Antibody Fv variants against a phage portal protein

The target was a phage portal protein from Burkholderiaceae, possibly a single domain of it: MSAHAYIQWADVPQQLIDTSRQHVDEITEAQIVAFDGCPISGQLFQGSAEYVPHPADIKSLQVEYSFPRAVELRHALVDWFWYHGIHFMVVM

The starting Fv, numbered sequentially along each chain, was: VH: QVQLVQSGAEVKKPGASVKVSCKASGYTFTDRTLHWVRQAPGQGLEWMGRISKTNDVVKYAPRLQDRVTMTRDTSTSTVYMELSSLRSEDTAVYYCARLSMVEPAYWGQGTTVTVSS VL: DVVMTQSPLSLPVTLGQPASISCKSSQSVAEFGDNSLLNWFQQRPGQSPRRLIYWGSKLESGVPDRFSGSGSGTDFTLKISRVEAEDVGVYYCMQLGPESSTFGQGTRLEIK

Co-folded model of the target and the binder:
């Protein structure tokens, strides 16, 4: 089982949300989001009550990332979160 | 409740075509990916193809691609599967199914198609 | 085209005992993230199929937790920890790929 990184939709700066690109994957029907400058796409989903890191998150929308195995890509993802001030949780 | 309701049983002669319908209801979003799967008597499941959100994105099993056409009527939330040049080997139960990886799976009740001379 | 091969094809099991069904693919099964696009289905006599497992290992809602799925790449396994009379039927693995999807040939589970 690989690690996953989770960010809260409410923690994503509005500018990034406004320029984000979303589509539904035709095979899985997963909802996919791509943010400008982010090295990989994530999956939008309704988060569980157990993972509610921000008290004002009334929708519990999260973006899940499969944590990349490639070290360079993994660092780029984390650097992107940090550059934009986005809090993230890693779950194994 | 999500339901996939299929058209009724068909009896056809070799060389004819059959068109089976699958009407979806109970969804917030009605234009989802639907699969067609068939099962000959006493045999296993055979994937025939899928039709996604638009008619422009259809994938067919290679063995059937020359004879199968899948279409969608968004106004009625109905998907159709048409199989042409029927042979006795096409005798089977035909299912439509929603096989999402983010929501529960749903299967239609099945449509028996009998091809006999 | 991806060929899915199940073993055994016939699986007689004593009530209350575990059962294990193997599914092997001719090519790596497609993945989204680290999860395989691999489903397991049960078909009871006279019924439409029912999904048990999706994403290779996730249990479908309403399916008893005595069912579990595991594996990755080309090798996948469905396990039943304690077989019950209601488990009689045929079990299929299915891979979902970008160009096509395929089922395994099925495994018939019977109570001996």
């Amino acid at each position: 089982m690989s690690a996953h990184a989770y960010i809260q939709w409410a923690d994503v700066p509005q500018q990034l949300i406004d320029t984000s690109r979303q589509h539904v994957d035709e095979i899985t029907e997963a909802q996919i989001v791509a943010f400008d400058g982010c090295p990989i796409s994530g999956q939008l989903f309704q988060g569980s009550a157990e993972y509610v890191p921000h008290p004002a998150d009334i929708k519990s929308l999260q973006v899940e990332y499969s944590f990349p195995r490639a070290v360079e890509l993994r660092h780029a993802l984390v650097d992107w979160f940090w550059y934009h001030g986005i809090h993230f949780m890693v779950v194994m | 409740q999500v339901q996939l309701v299929q058209s009724g049983a068909e009896v056809k002669k070799p060389g004819a075509s059959v068109k089976v319908s699958c009407k979806a209801s109970g969804y917030t979003f009605t234009d989802r990916t639907l699969h067609w799967v068939r099962q000959a008597p006493g045999q296993g499941l055979e994937w025939m193809g899928r039709i996604s959100k638009t008619n422009d994105v259809v994938k067919y099993a290679p063995r059937l691609q020359d004879r199968v056409t899948m279409t969608r009527d968004t106004s009625t939330s109905t998907v159709y599967m048409e199989l042409s040049s029927l042979r006795s080997e096409d005798t089977a139960v035909y299912y439509c199914a929603r096989l999402s990886m983010v929501e529960p799976a749903y299967w239609g009740q099945g449509t028996t198609v009998t091809v006999s001379s | 085209d991806v060929v899915m091969t199940q073993s055994p094809l016939s699986l007689p099991v004593t009530l209350g005992q575990p059962a294990s069904i193997s599914c092997k693919s001719s090519q790596s099964v497609a993945e989204f993230g680290d999860n395989s696009l691999l489903n397991w289905f049960q078909q009871r006599p006279g019924q439409s199929p029912r999904r048990l497992i999706y994403w290779g290992s996730k249990l479908e809602s309403g399916v008893p937790d005595r069912f579990s799925g595991s594996g990755s790449g080309t090798d996948f396994t469905l396990k039943i920890s304690r077989v019950e009379a209601e488990d009689v039927g045929v079990y299929y693995c299915m891979q979902l790929g970008p160009e096509s999807s395929t089922f395994g040939q099925g495994t018939r589970l019977e109570i001996k």

Every structure and effect reported here came from prediction, not from measurement.

Mutant 1. The predicted consequence of heavy-chain S100H was a large loss in complex formation. Ser100, in CDR-H3, had hydrogen-bonded to the backbone of target Thr28 and to target Glu29, against which it also rested. The histidine mutant could not be placed reliably on the target, which suggested that the site suited a small hydroxyl and had little room for a ring.

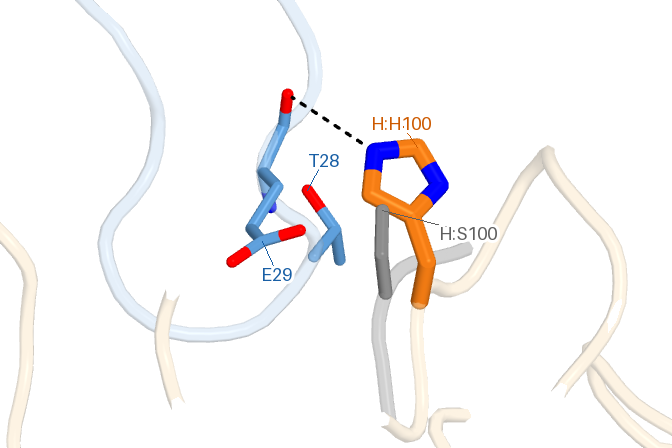
Heavy-chain S100H is shown with target Thr28 and Glu29, with the old side chain gray, the new one orange and target residues blue. Dashes in these pictures mark polar contacts in a single prediction; a bond that most other predictions lack is treated as absent in the text.

Mutant 2. Relative to the starting design, light-chain N35S made no appreciable difference to the predicted association. Neither asparagine nor serine at this CDR-L1 position held a lasting contact with the target, so the exchange apparently neither removed nor supplied anything of value. It was not kept.

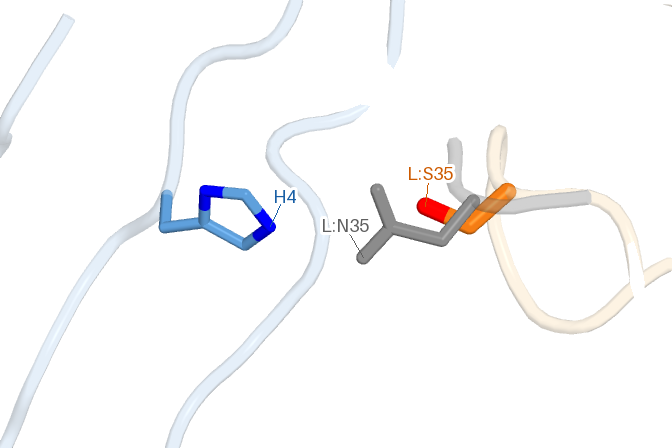
Light-chain N35S is shown with target His4.

Mutant 3. Heavy-chain R50T + V102S brought a large decrease in predicted binding. Arg50, in CDR-H2, had only grazed target Glu26 and Ile27, while Val102, in CDR-H3, had lain against target Glu29 and Ala30. Losing a positive charge near an acidic stretch, or losing nonpolar packing, might each have been costly, but the new complex was too uncertain to tell.

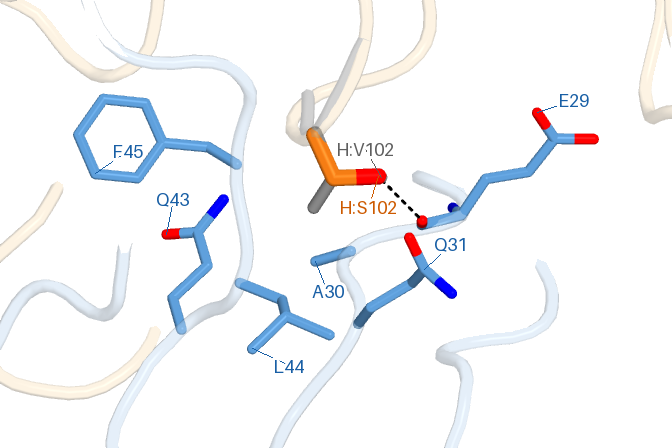
Heavy-chain V102S is shown with target Glu29, Ala30 and Phe45, with the old binder laid onto the new pose.

Mutant 4. Heavy-chain R32H + S100R caused a large loss in modelled complex formation. Arg32, in CDR-H1, and Ser100 had both contacted target Glu29, and no dependable arrangement emerged without them. An arginine might seem a natural partner for that glutamate, but its bulk probably counted against it, as with histidine in mutant 1. The share due to R32H remained unknown.

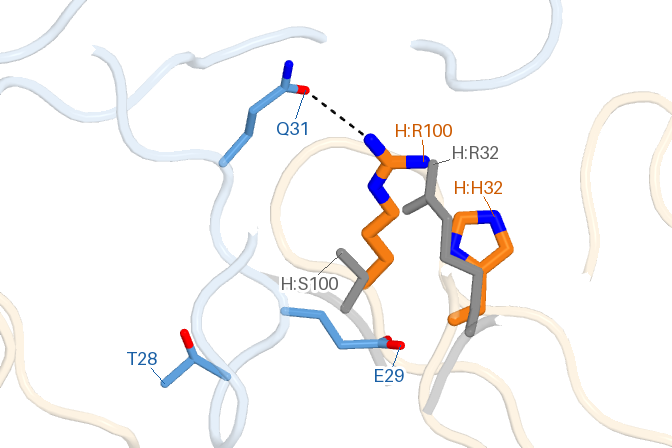
Heavy-chain R32H + S100R is shown with target Thr28, Glu29 and Gln31, with the old binder superimposed on the new pose.

Mutant 5. Against the starting design, still the best so far, heavy-chain M101S + light-chain P98N weakened the predicted association. Met101 had packed against target Thr28 and shared a backbone-to-backbone hydrogen bond with it, while Pro98, in CDR-L3, had brushed target Ile27. The mutant's placement was doubtful. Reduced packing and a looser loop without proline were both plausible causes.

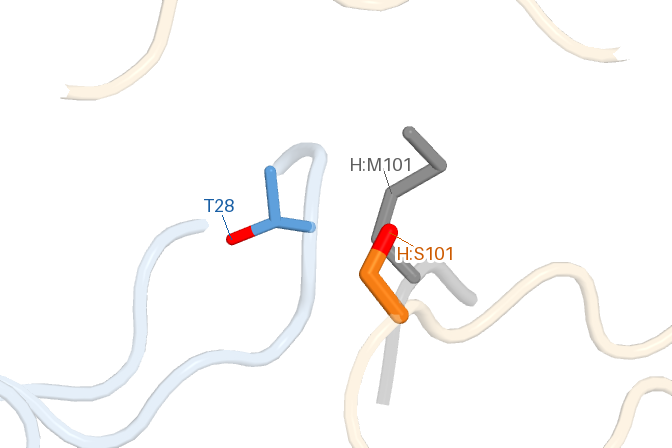
Heavy-chain M101S is shown with target Thr28.

Mutant 6. Computed binding was essentially unchanged by heavy-chain V102N + light-chain E31D. The binder shifted, with Asn102 lying against target Ala30 and Phe45, and light-chain Asn35 gaining hydrogen bonds to target His4 and Glu64. Heavy-chain Ser100 lost its bond to target Glu29, and light-chain position 31 stayed out of steady contact. Gains and losses seemed to cancel, and the pair was set aside.

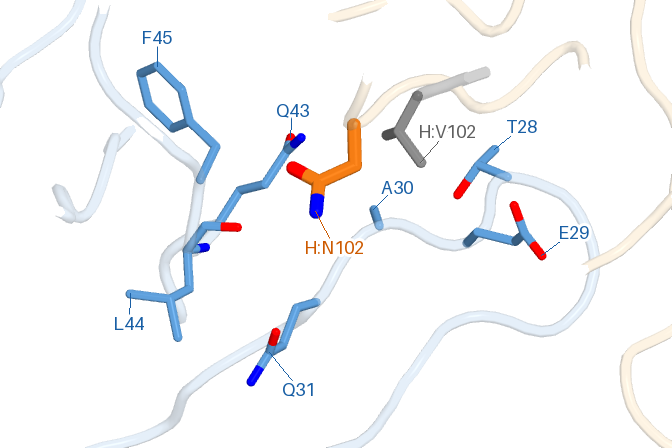
Heavy-chain V102N is shown with target Glu29, Ala30 and Phe45.

Mutant 7. Heavy-chain T33I + S52G made no real difference to predicted complex formation. Isoleucine gave up the threonine's hydrogen bond to the backbone of target Glu26, kept the main-chain bond to target Glu29, and packed against both residues and target Ile27. Glycine removed a glancing contact with target Glu26. New packing may have offset lost hydrogen bonding, and neither edit was adopted from this mutant.

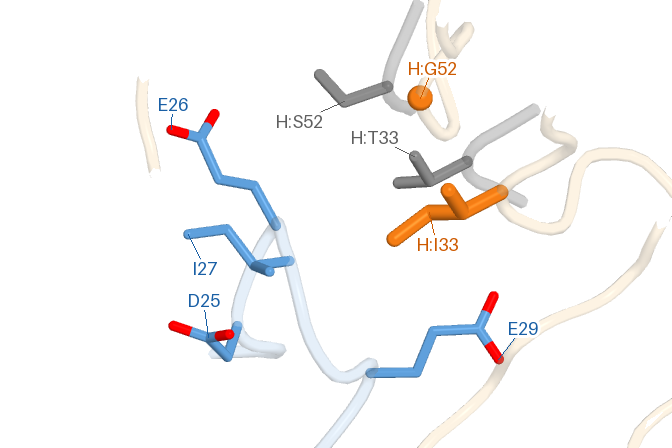
Heavy-chain T33I + S52G is shown with target Asp25, Glu26, Ile27 and Glu29.

Mutant 8. Relative to the best design so far, light-chain G33Q + N35R strengthened the predicted association. Gly33 had scarcely reached target Ser66, and Asn35 had lacked a steady partner. Gln33 now bonded through its backbone to target His4 and also hydrogen-bonded to the backbone of target Glu64. Arg35 rested against the same histidine and formed a salt bridge with the glutamate, while light-chain Asp34 gained a bond to target Ser66. The longer side chains apparently let CDR-L1 engage the target's strands, although neither could be credited alone. Both edits were carried forward.

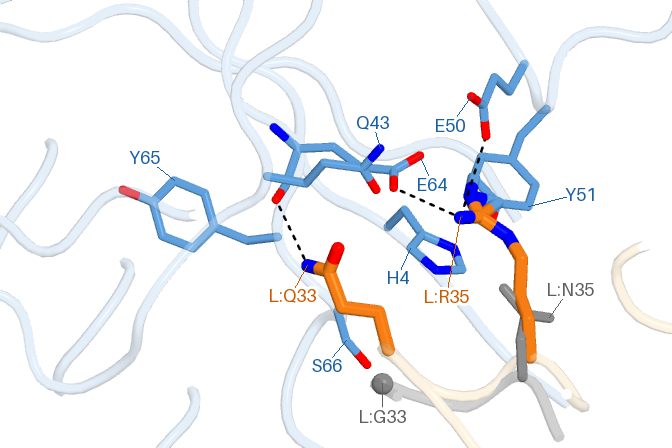
Light-chain G33Q + N35R is shown with target His4, Glu64 and Ser66.

Mutant 9. Predicted binding fell steeply with heavy-chain R32K + R50G. In the best design so far, Arg32 formed a salt bridge with target Glu29, and Arg50 formed another with target Glu26. Lysine kept the charge without arginine's forked hydrogen-bonding group, and glycine kept neither. No trustworthy complex was obtained. Both mutants lacking Arg50 fared badly, hinting that it mattered, but each carried a second edit.

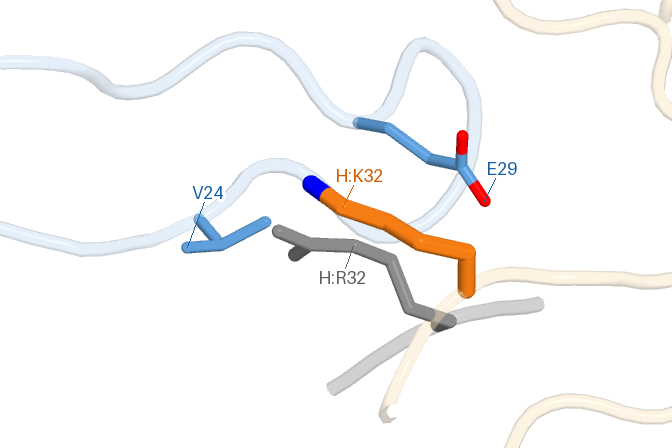
Heavy-chain R32K is shown with target Val24 and Glu29.

Mutant 10. For heavy-chain R32Q + S100T, the expected consequence was a loss in complex formation. Neutral Gln32 hardly reached target Glu29, with which arginine had paired, and Thr100 lay against that glutamate without the serine's hydrogen bond. Heavy-chain Thr33 gained a bond to it, while several CDR-L1 bonds were rearranged or lost. Poorer pairing of the carboxylate was a likely cause, to which either edit could have contributed.

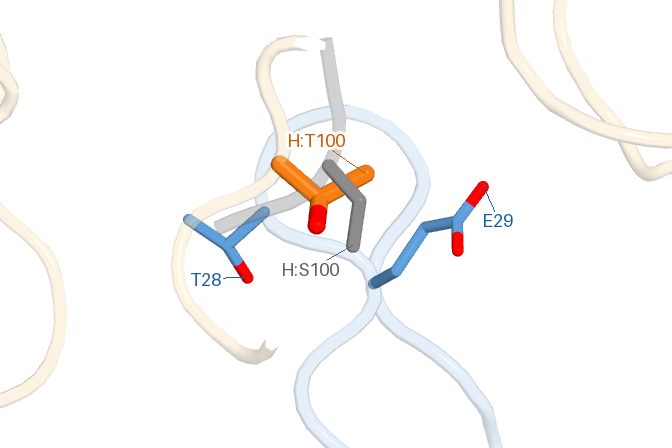
Heavy-chain S100T is shown with target Thr28 and Glu29.

Mutant 11. Compared with the best design so far, light-chain Q33F strengthened the modelled association. The main-chain hydrogen bond to target His4 survived, while the bond to the backbone of target Glu64 disappeared. In its place, phenylalanine packed across target Ile32, Ser41, Gly42, Gln43, Glu64 and Tyr65. A glycine in a strand can leave a shallow opening for a flat ring, and covering this surface appeared to be worth more than the lost bond. The edit was retained.

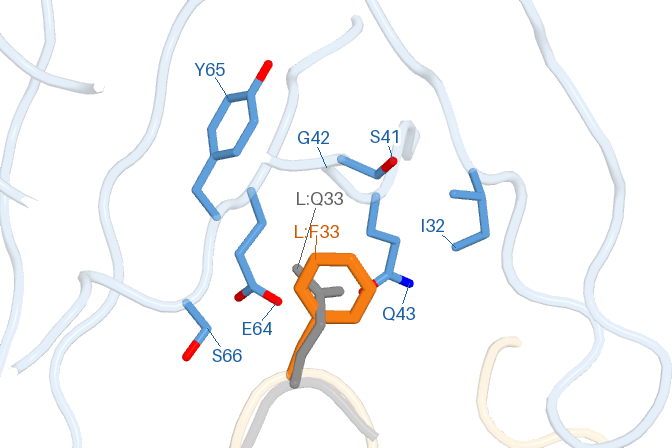
Light-chain Q33F is shown with target Ile32, Ser41, Gly42, Gln43, Glu64 and Tyr65.

Mutant 12. Heavy-chain V102T + light-chain D34N decreased predicted binding. Thr102 stayed against target Ala30 and hydrogen-bonded to the backbone of target Glu29, while Asn34 preserved the aspartate's packing with target Ser2 and its bond to target Ser66. These contacts did not explain the decline. Removal of the negative charge, or the cost of burying a new hydroxyl, might have been responsible.

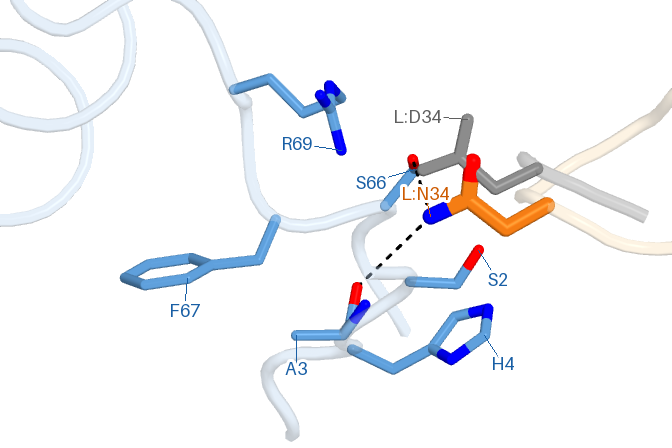
Light-chain D34N is shown with target Ser2, Ser66 and Arg69.

Mutant 13. Light-chain D34L led to a loss in computed complex formation. Leucine touched target Ser2, His4 and Ser66 but could not reproduce the aspartate's hydrogen bond to the last of these. This polar patch, with target Arg69 nearby, seemed to prefer a carboxylate to added hydrocarbon.

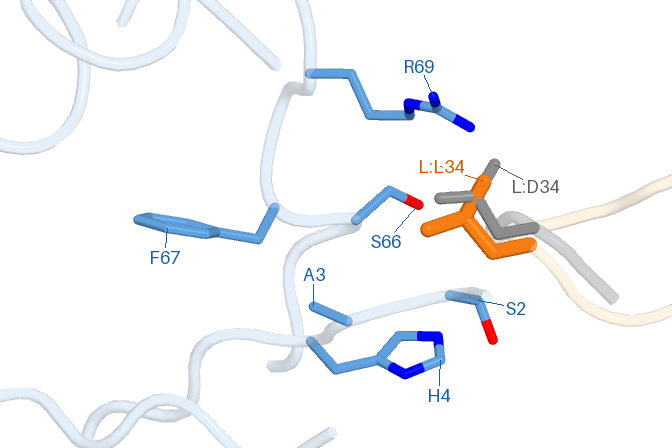
Light-chain D34L is shown with target Ser2, His4, Ser66 and Arg69.

Mutant 14. Relative to the best design so far, light-chain D34I greatly weakened the predicted association. Isoleucine lay against target Ser2 and Ser66, again without the hydrogen bond, and heavy-chain Arg32 lost its packing against target Glu29. Branching close to the backbone may have strained the loop, which would account for a larger penalty than with leucine.

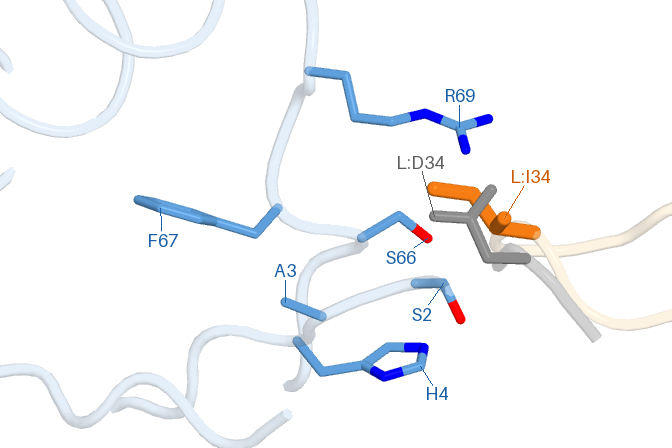
Light-chain D34I is shown with target Ser2, Ser66 and Arg69.

Mutant 15. Heavy-chain T33A produced almost no change in predicted binding. Alanine lost the bond to the backbone of target Glu26 but kept its own main-chain bond to target Glu29. Elsewhere, heavy-chain Arg98 lost its salt bridge to that same Glu29, and light-chain Pro98 settled against target Ile27. As in mutant 7, the threonine hydroxyl appeared dispensable. The edit was not retained.

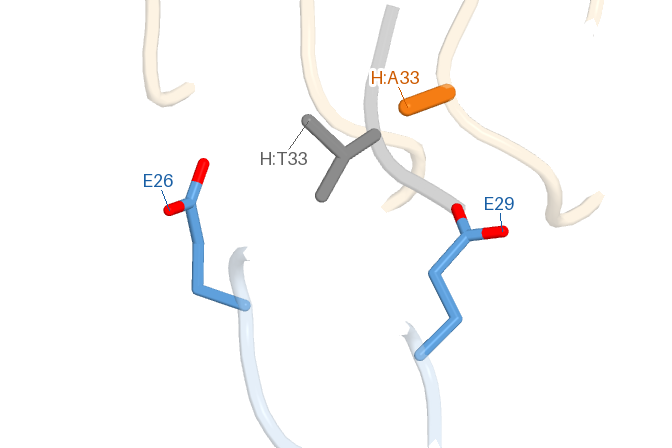
Heavy-chain T33A is shown with target Glu26 and Glu29.

Mutant 16. The predicted consequence of heavy-chain T33I + light-chain F32Q was a gain in complex formation. Ile33 again packed against target Glu26, Ile27 and Glu29 and kept the main-chain bond. Phe32 had rested on target Asp25, Thr28 and Ile32, whereas Gln32 hydrogen-bonded to the first two, an amide plausibly suiting these polar partners better. The gain came although heavy-chain Arg50 lost its salt bridge and heavy-chain Glu103 approached the like-charged target Glu29. The neutral result of mutant 7 pointed toward F32Q, but a different background and companion edit left the credit unsettled. Both edits were carried forward.

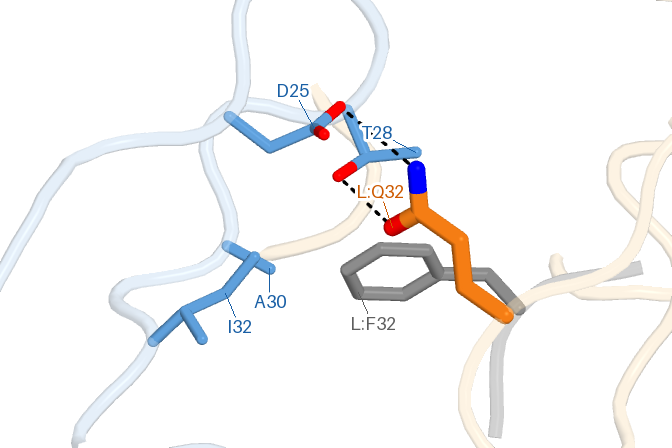
Light-chain F32Q is shown with target Asp25, Thr28, Ala30 and Ile32.

Mutant 17. Against the new best design, heavy-chain M101S left the modelled association about the same and was not kept. Serine preserved both the backbone-to-backbone bond and the packing with target Thr28, although light-chain Leu96 lost contact with target Ile27. The position thus seemed to act mainly through its backbone. This cast suspicion on light-chain P98N in mutant 5, though the surrounding design had since changed.

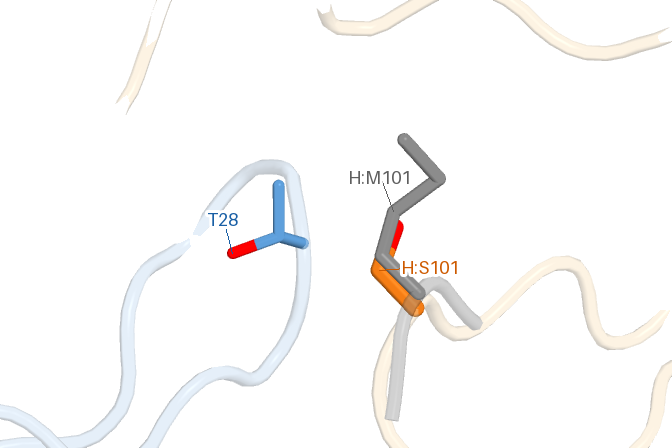
Heavy-chain M101S is shown with target Thr28.

Mutant 18. Heavy-chain S52D + light-chain D34H gave a large decrease in expected binding. Asp34 had by now formed a salt bridge with target Arg69 while resting on target Ser2, and histidine exchanged both for packing and a main-chain bond with target Ser66. Asp52 made no steady contact where serine had skimmed target Glu26. The broken ion pair fitted the other replacements of Asp34, but repulsion between Asp52 and the target's acidic residues could also have contributed.

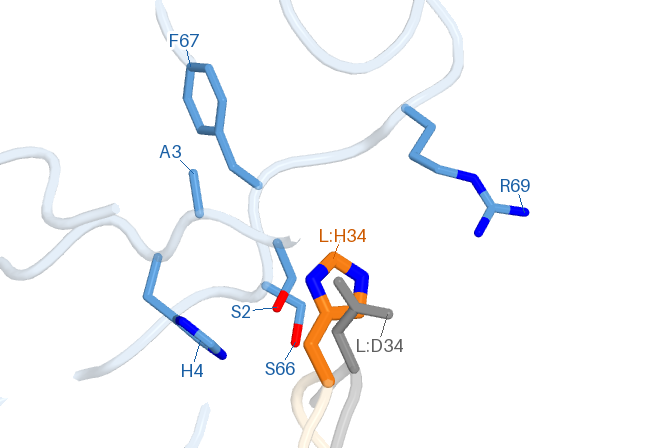
Light-chain D34H is shown with target Ser2, Ser66 and Arg69.

The best design overall was mutant 16, which differed from the start by heavy-chain T33I and light-chain F32Q + G33F + N35R. Its predicted binding was far better than that of the starting Fv, and its interface was modelled with moderate confidence. Its sequence was: VH: QVQLVQSGAEVKKPGASVKVSCKASGYTFTDRILHWVRQAPGQGLEWMGRISKTNDVVKYAPRLQDRVTMTRDTSTSTVYMELSSLRSEDTAVYYCARLSMVEPAYWGQGTTVTVSS VL: DVVMTQSPLSLPVTLGQPASISCKSSQSVAEQFDRSLLNWFQQRPGQSPRRLIYWGSKLESGVPDRFSGSGSGTDFTLKISRVEAEDVGVYYCMQLGPESSTFGQGTRLEIK

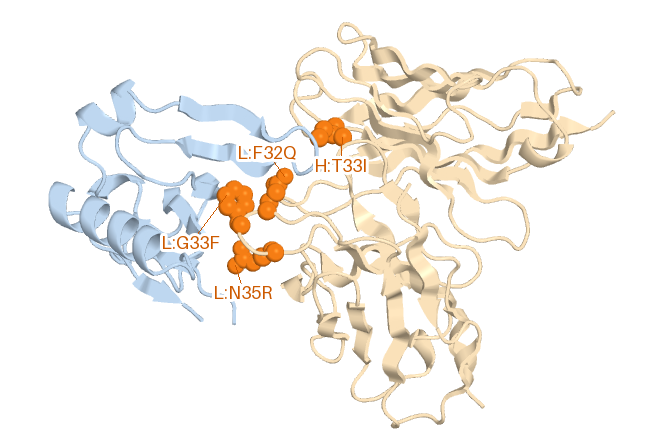
The whole final complex is shown with the target pale blue, the binder pale orange and the side chains that differ from the start as orange spheres.

The predictions favored a binder that held two neighboring parts of this target. The first, from target Asp25 to Ala30, called for positive charge and compact hydrogen-bond donors around Glu29, supplied by heavy-chain Arg98 and Ser100. Heavy-chain positions 33 and 101 contributed backbone bonds and tolerated more than one side chain, and heavy-chain Val102 added packing. Nonpolar light-chain Leu37, Trp55, Leu96 and Pro98 covered target Ile27 and Thr28, while the amide of light-chain Gln32 paired with target Asp25 and Thr28.

The second part was held by CDR-L1. Here the predictions favored an aromatic ring at light-chain position 33 over target Gly42 and Gln43, an aspartate at light-chain position 34 near target Ser66 and Arg69, and an arginine at light-chain position 35 reaching target Glu64. They disfavored bulky residues at heavy-chain position 100 and hydrophobic ones at light-chain position 34. They also argued against replacing heavy-chain Arg32 or Arg50, or light-chain Pro98, although that evidence came only from paired edits.